# Substitutions in a nanobody against a PqqD family protein

The target is a bacterial PqqD family protein, or possibly one domain of it. Its modelled binding site spans several strands, the adjoining loops and a patch of helix.

Target sequence: MEFKRHVKWRTEKFGAVIFETLKEKLFITNDIGADILKGIGEGKAADEIVRELAEIYNCDKAVIQKDVNEYIASLTQNGIIAGETE

Starting nanobody (VHH) sequence: QVQLQESGGGSVQAGGSLTLSCAASGYTDSIDLVGWFRQAPGKENEGVAAIRWSTLSTTYADSVKGRFTISRDNAKDTVYLRMNSLKPEDTAIYYCASAPPFGGKGIVEMYWGQGTQVTVSS

The predicted pose of the binder on its target:
């Protein structure tokens, strides 16, 4: 999965901001969402992102997997990423 | 849908002050966060300041800390950005944007206005 070419994003103190420049839409994320965006931008696979977040938040991997999957689905639905068949 | 109207932009000399207003109307009960963003010519959008609608908790970009203050009147659906000690690098179009609560998903679409121009001359 990778960001679509008309998408720009950056971290902010409150999480992250995502600009979808084709439809001129603006999104805001929380801190966990910002961490997921960083992993995607670094080319990490979803399972690596899950493993790192479970360690950072000292949380069950299954819980983190569910949250990451739902967040990725939201990114796909909003036209932010591609490379998934969902 | 929430409607946002920015006002208060203009031209000032360096060291001057301006206060921007963001008047919200429509479905304002769904607002959780209001933020000010700016875009200078040839630069990416930058978050400037944000305030939580209910708690009034604030955050600022490092470049504006100590100079800018975001606030909200509890009785009004208006957010203010008081800008003091303005510098030429503060020149930009300033946008107000609002976001509803995340609702557990970690991402929400913001609604933003048309922007107001701030120009700071040396």

At the start, the binder's CDR3 loop lies along a target strand, making backbone hydrogen bonds with target L26, I28 and N30. All structures and outcomes here come from a prediction model, so real binding may differ.

Each step is compared with the parent sequence, the best design up to that point. Numbering runs sequentially along each chain, without an antibody scheme. Target residues are marked as such, and all others belong to the binder.

Step 1. What does G to L at position 106 do, where the CDR3 glycine offers only a backbone hydrogen bond to target N30? Prediction: computed binding goes up, and the substitution is carried forward. Leucine keeps that bond and adds contacts with target I32, D67 and Y71. Its nonpolar side chain probably covers a helical surface that glycine leaves bare.

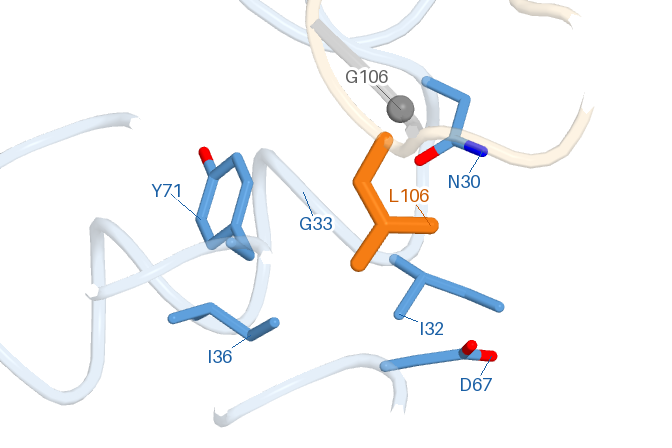
G to L at position 106 with target N30, I32, D67 and Y71, showing the old side chain in gray, the new in orange and target residues in blue. Each close-up shows one of several predicted models, with close polar atoms joined by dashes; some don't hold up in repeat predictions, and the text doesn't count them.

Step 2. How does V to Y at position 108 fare, given that this CDR3 valine pairs its backbone with target I28? Prediction: the variant ranks lower, and valine stays. The pairing survives and a few contacts appear elsewhere, but F102 loses target I28, I107 loses target T29, and L106 loses its bond to target N30. The large ring seems to disturb its neighbours in the loop.

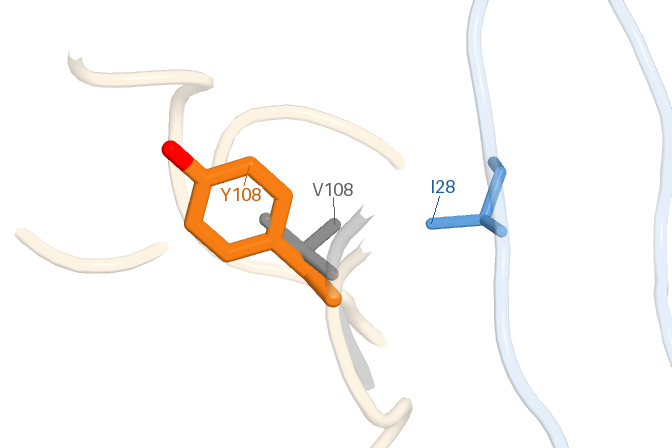
V to Y at position 108, beside target I28.

Step 3. F102 in CDR3 rests against target I28, T29 and N30. What follows from F to V at position 102? Prediction: this is a far poorer predicted binder, so it is dropped. Valine reaches target I28 and T29 but not N30, and the bond from L106 to target N30 also disappears. The broad aromatic ring likely helps seat this part of the loop.

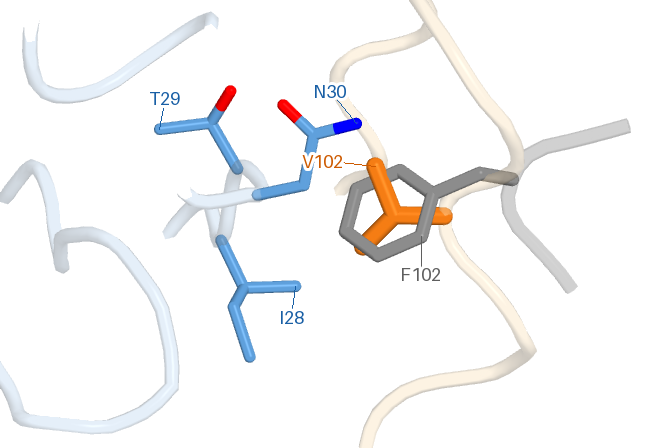
F to V at position 102, with target I28, T29 and N30.

Step 4. Neither D32 in CDR1 nor T59 in CDR2 touches the target consistently. What happens with D to Y at position 32 and T to Y at position 59? Prediction: the pair is predicted to bind better, and both join the parent sequence. Y59 lies against target K13 and F14, while Y32 has no lasting contact. L33 also gains target F14, and N45 gains target F19. Aromatic packing by Y59 is a plausible reason, though neither substitution is tested alone.

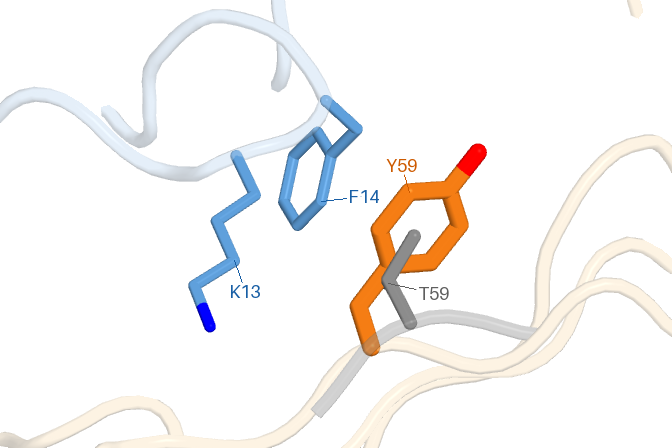
T to Y at position 59, with target K13 and F14.

Step 5. L106 bonds to target N30 and touches target I32, D67 and Y71, while V108 bonds to and now leans on target I28. What about L to V at position 106 with V to A at position 108? Prediction: computed binding goes down sharply, and neither is kept. V106 only grazes target Y71, A108 retains just its backbone bond, and I107 loses target T29. Both side chains may be too short, but their effects cannot be separated.

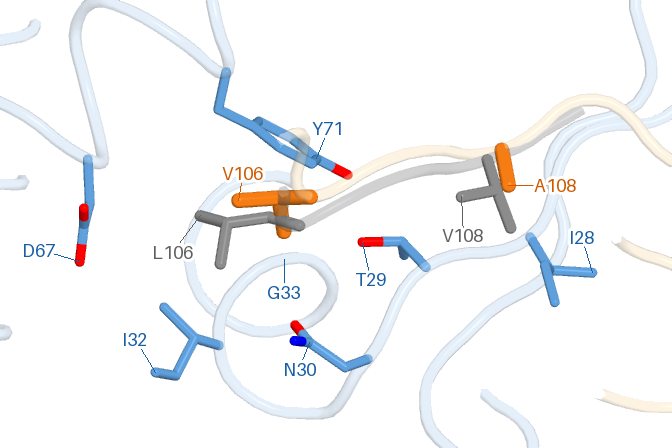
L to V at position 106 and V to A at position 108, with target I28, N30, I32 and Y71.

Step 6. F102 covers target I28, T29 and N30, and L106 links target N30 to the helical patch. How do F to V at position 102 and L to V at position 106 fare together? Prediction: the design ranks far lower and is set aside. The model cannot place the binder reliably, so there are no contacts to interpret. The result is consistent with step 3, where V102 alone is costly.

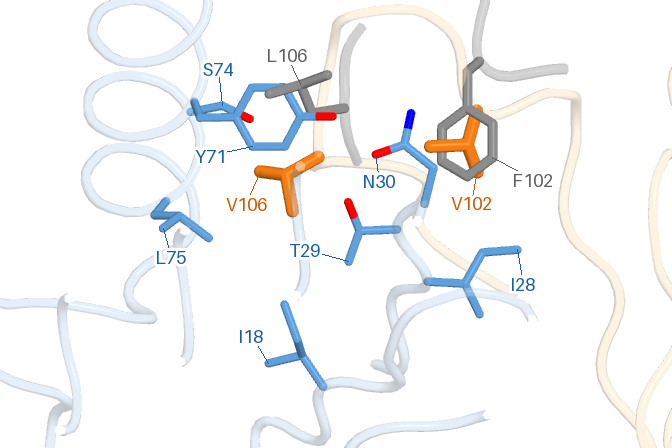
F to V at position 102 and L to V at position 106, with target I28, T29, N30 and Y71.

Step 7. With F102 spanning target I28 to N30 and V108 against target I28, what comes of F to L at position 102 plus V to E at position 108? Prediction: the variant is predicted to bind much worse, leaving the parent sequence in place. L102 touches only target N30, and E108 keeps only its backbone bond. L106 gains a hydrogen bond to target T29 as I107 loses that residue. Both new side chains give up target I28, whose nonpolar surface is probably a poor partner for glutamate.

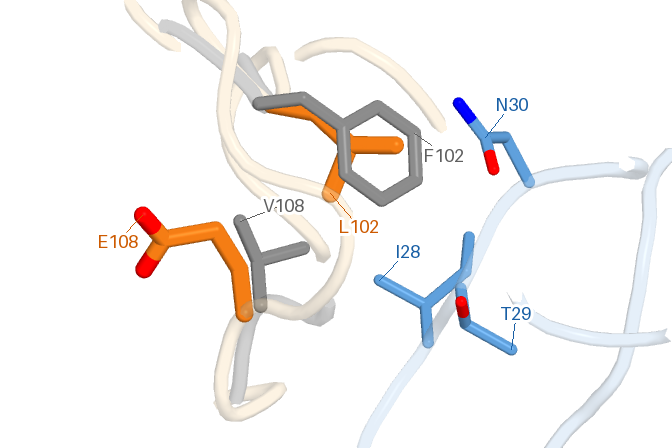
F to L at position 102 and V to E at position 108, with target I28, T29 and N30.

Step 8. I107 in CDR3 sits among target F27, T29 and Y71, and F102 lies on target I28 to N30. What is the effect of F to N at position 102 with I to H at position 107? Prediction: computed binding goes far down, and both are discarded. No dependable binding arrangement emerges. Making two hydrophobic side chains more polar may be the cause, though the share of each is unknown.

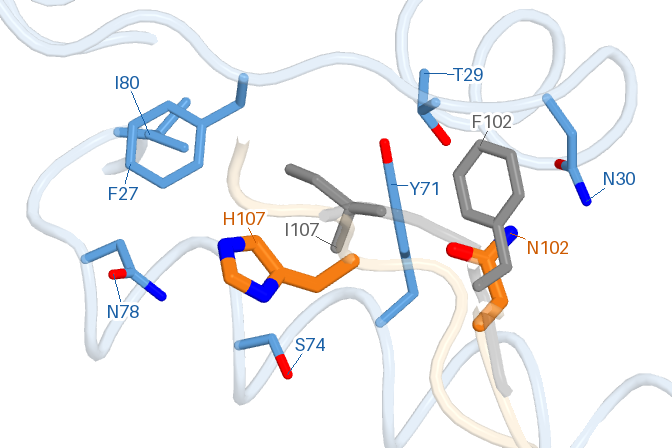
F to N at position 102 and I to H at position 107, with target F27, T29, N30 and Y71.

Step 9. V108 meets target I28 through both backbone and side chain. What does V to F at position 108 bring? Prediction: it makes a much poorer predicted binder, and valine remains. The binder's placement is too uncertain to read contacts from. Taken with step 2, the result suggests that ring bulk, rather than tyrosine's hydroxyl, is the difficulty.

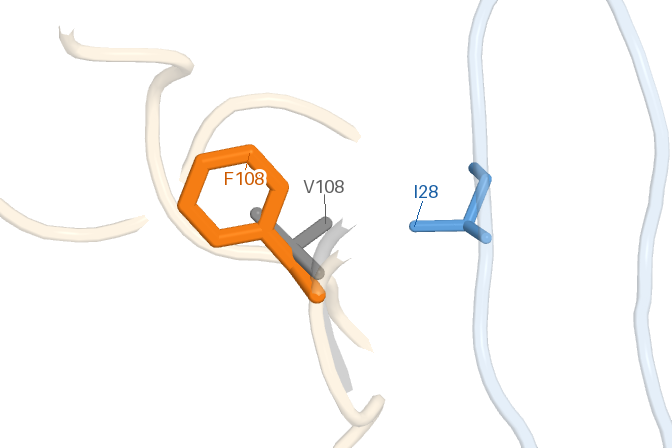
V to F at position 108, beside target I28.

Step 10. E109 in CDR3 lies against target K25 and F27. How does E to D at position 109 compare? Prediction: it ranks far lower and is not kept. Aspartate holds target F27 but loses target K25, and L106 loses target D67. The charge is unchanged, so shorter reach or aspartate's weaker preference for strands may be responsible.

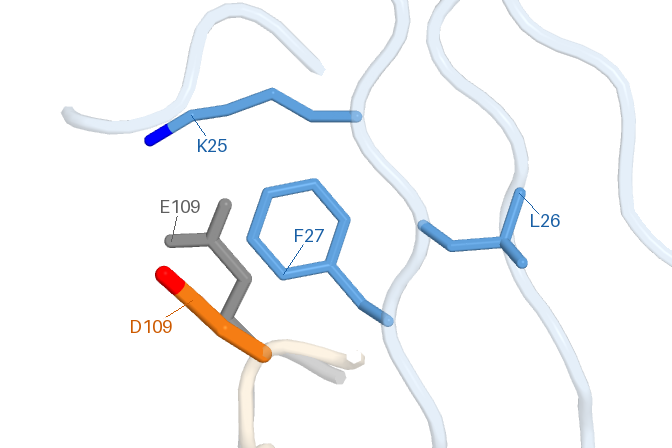
E to D at position 109, with target K25, L26 and F27.

Step 11. A50 in CDR2 touches target F14 in the starting design but has no consistent contact in the parent sequence. What happens with A to F at position 50? Prediction: the design ranks higher and becomes the parent sequence. The ring settles against target F14 and V17, and L33 gains target I28. Phenylalanine likely fills a nonpolar space that alanine is too small to occupy.

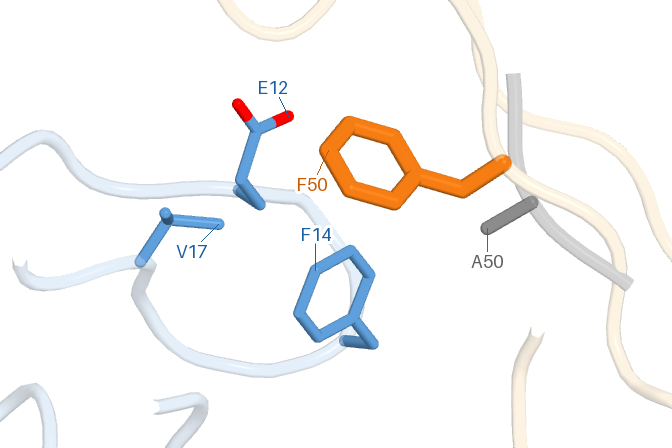
A to F at position 50, with target E12, F14 and V17.

Step 12. With F50 present, V108 still bonds to and rests on target I28. How does V to Y at position 108 fare here? Prediction: computed binding goes down steeply, so valine is retained. Tyrosine keeps the backbone bond without the packing. The hydrogen bond from L106 moves from target N30 to T29, and I107 loses target T29, although E109 picks up target K25. The ring again appears to displace the loop.

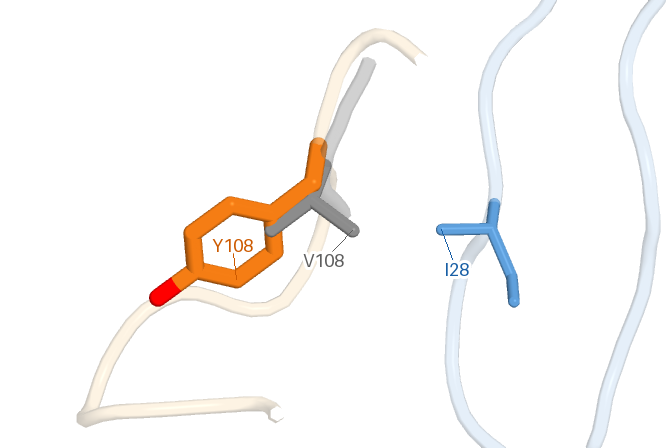
V to Y at position 108, shown with target I28.

Step 13. Y59 contacts target K13 and F14. What does Y to R at position 59 do? Prediction: the variant is predicted to bind worse, and tyrosine stays. Arginine touches target K13 but not F14. It probably gives up useful aromatic packing while bringing a positive charge close to a lysine.

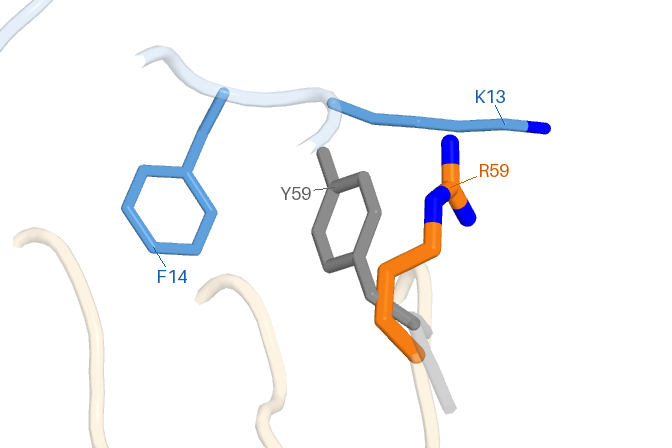
Y to R at position 59, with target K13 and F14.

Step 14. L106 now touches target N30, I32 and Y71, besides making its backbone bond. What follows from L to G at position 106, a return to the starting residue? Prediction: this is a poorer predicted binder, so leucine is kept. Glycine preserves only the bond to target N30, while E109 gains target K25. This mirrors step 1 and points to the value of leucine's side chain.

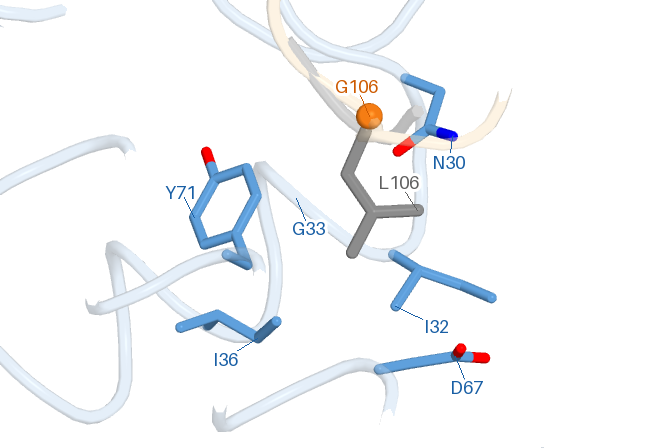
L to G at position 106, with target N30, I32, D67 and Y71.

Step 15. A99 in CDR3 sits against target I28. What comes of A to M at position 99? Prediction: the design ranks much lower and is dropped. The model finds no trustworthy arrangement of the complex, so contacts cannot explain the result. There may simply be no room for a long side chain.

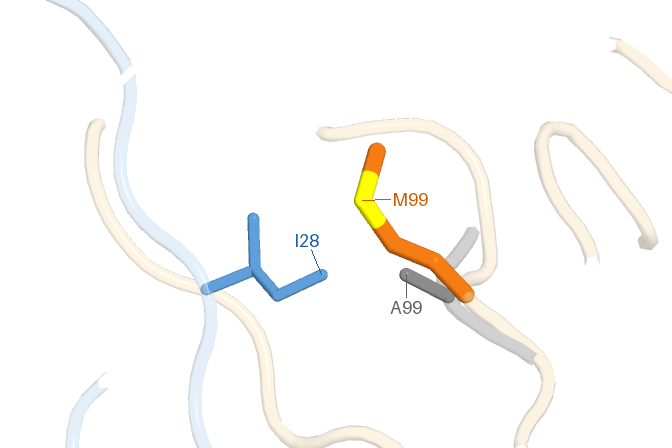
A to M at position 99, beside target I28.

Step 16. S57 in CDR2 has no regular target contact, whereas V108 engages target I28. What about S to T at position 57 with V to Y at position 108? Prediction: the pair is predicted to bind far worse, and neither is adopted. T57 finds no partner, and Y108 keeps only the backbone bond. The L106 bond shifts to target T29, Y32 loses a contact it has acquired with target I28, and N45 loses target F19. Step 12 suggests that tyrosine alone could account for the fall.

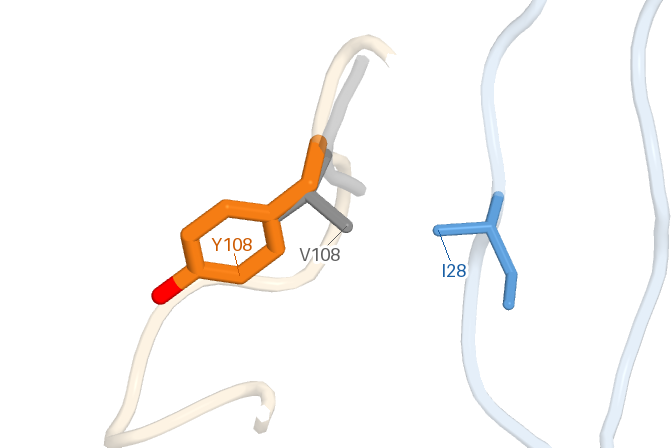
V to Y at position 108, next to target I28.

Step 17. S54 in CDR2 makes no lasting contact, while L106 meets target N30, I32 and Y71. How do S to R at position 54 and L to P at position 106 fare? Prediction: computed binding goes down a long way, and the parent sequence stands. R54 has no regular partner. Proline touches target Y71 and bonds to target T29, but loses target N30 and I32. I107 also loses target T29, and F37 loses target F19. Proline's rigid backbone and missing amide hydrogen may be to blame, though it is not tested alone.

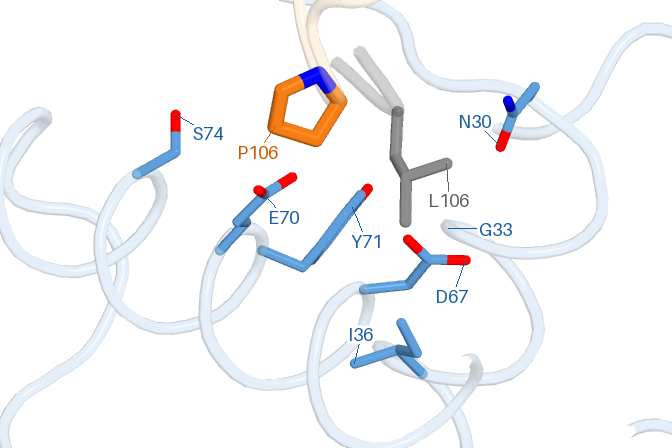
L to P at position 106, with target N30, D67 and Y71.

Step 18. S54 has no consistent partner, and V108 lies on target I28. What is the effect of S to R at position 54 combined with V to Y at position 108? Prediction: the result is a far poorer predicted binder and is set aside. R54 adds no contact, and Y108 retains just its backbone bond. Once more the L106 bond moves from target N30 to T29 and I107 loses target T29, while Y32 loses target I28. The likeness to step 12 suggests that tyrosine is the main cause.

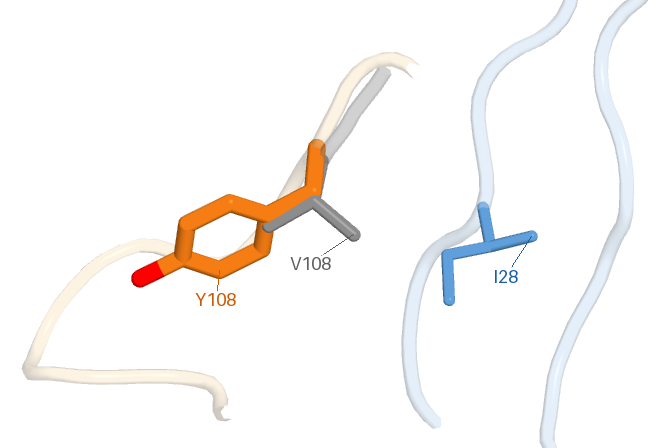
V to Y at position 108, drawn with target I28.

Step 19. F50 rests on target F14 and V17. What happens with F to H at position 50? Prediction: the variant ranks lower, and phenylalanine stays. Histidine keeps target F14 but loses target V17, and Y59 loses target F14. A smaller, more polar ring seems to cover this nonpolar patch less well.

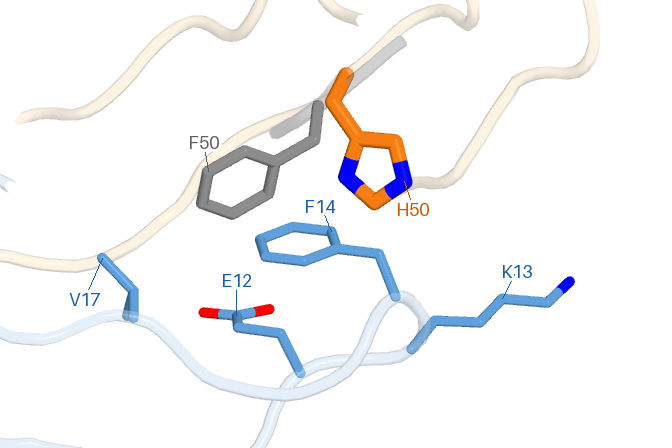
F to H at position 50, with target E12, K13, F14 and V17.

The best design is the one from step 11, which ranks far higher than the start and has a confidently predicted interface. It carries D to Y at position 32, A to F at position 50, T to Y at position 59 and G to L at position 106.

Final sequence: QVQLQESGGGSVQAGGSLTLSCAASGYTDSIYLVGWFRQAPGKENEGVAFIRWSTLSTYYADSVKGRFTISRDNAKDTVYLRMNSLKPEDTAIYYCASAPPFGGKLIVEMYWGQGTQVTVSS

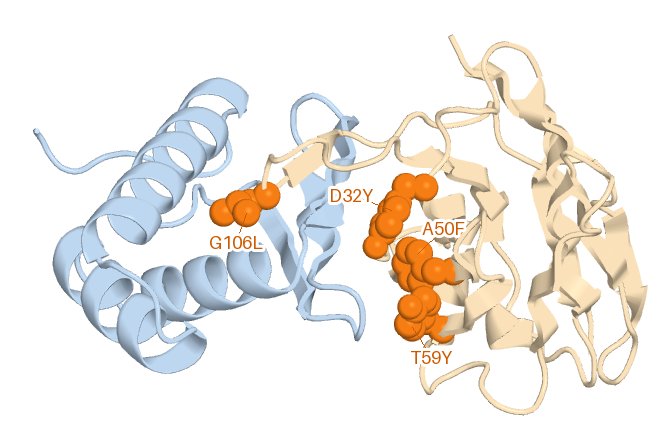
The whole final complex, with the target in pale blue, the binder in pale orange and the side chains that differ from the start as orange spheres.

Against this target, the predictions favor a CDR3 that pairs its backbone with the target's, joining L106, V108 and M110 to target N30, I28 and L26 respectively. Around those bonds they favor a broad aromatic ring at 102, leucine at 106 reaching target I32 and Y71, compact valine at 108, small alanine at 99, and glutamate over aspartate at 109. Hydrophobic I107 covers target F27, T29 and Y71, although it is never changed alone.

The predictions also favor aromatic CDR2 side chains around target F14, with phenylalanine at 50 and tyrosine at 59. Y32 ends up against target I28, but its own contribution is unknown. The unchanged framework adds modelled support through F37 on target V17, F19 and L26, a salt bridge from E44 to target K8, and W112 on target L26.

The changes to avoid, by these predictions, are aromatic rings at 108, a long side chain at 99, smaller residues at 102 or 106, arginine at 59 and histidine at 50. Added bulk appears to help where it reaches uncovered nonpolar surface, and to hurt where it disturbs the pairing between CDR3 and the target strand.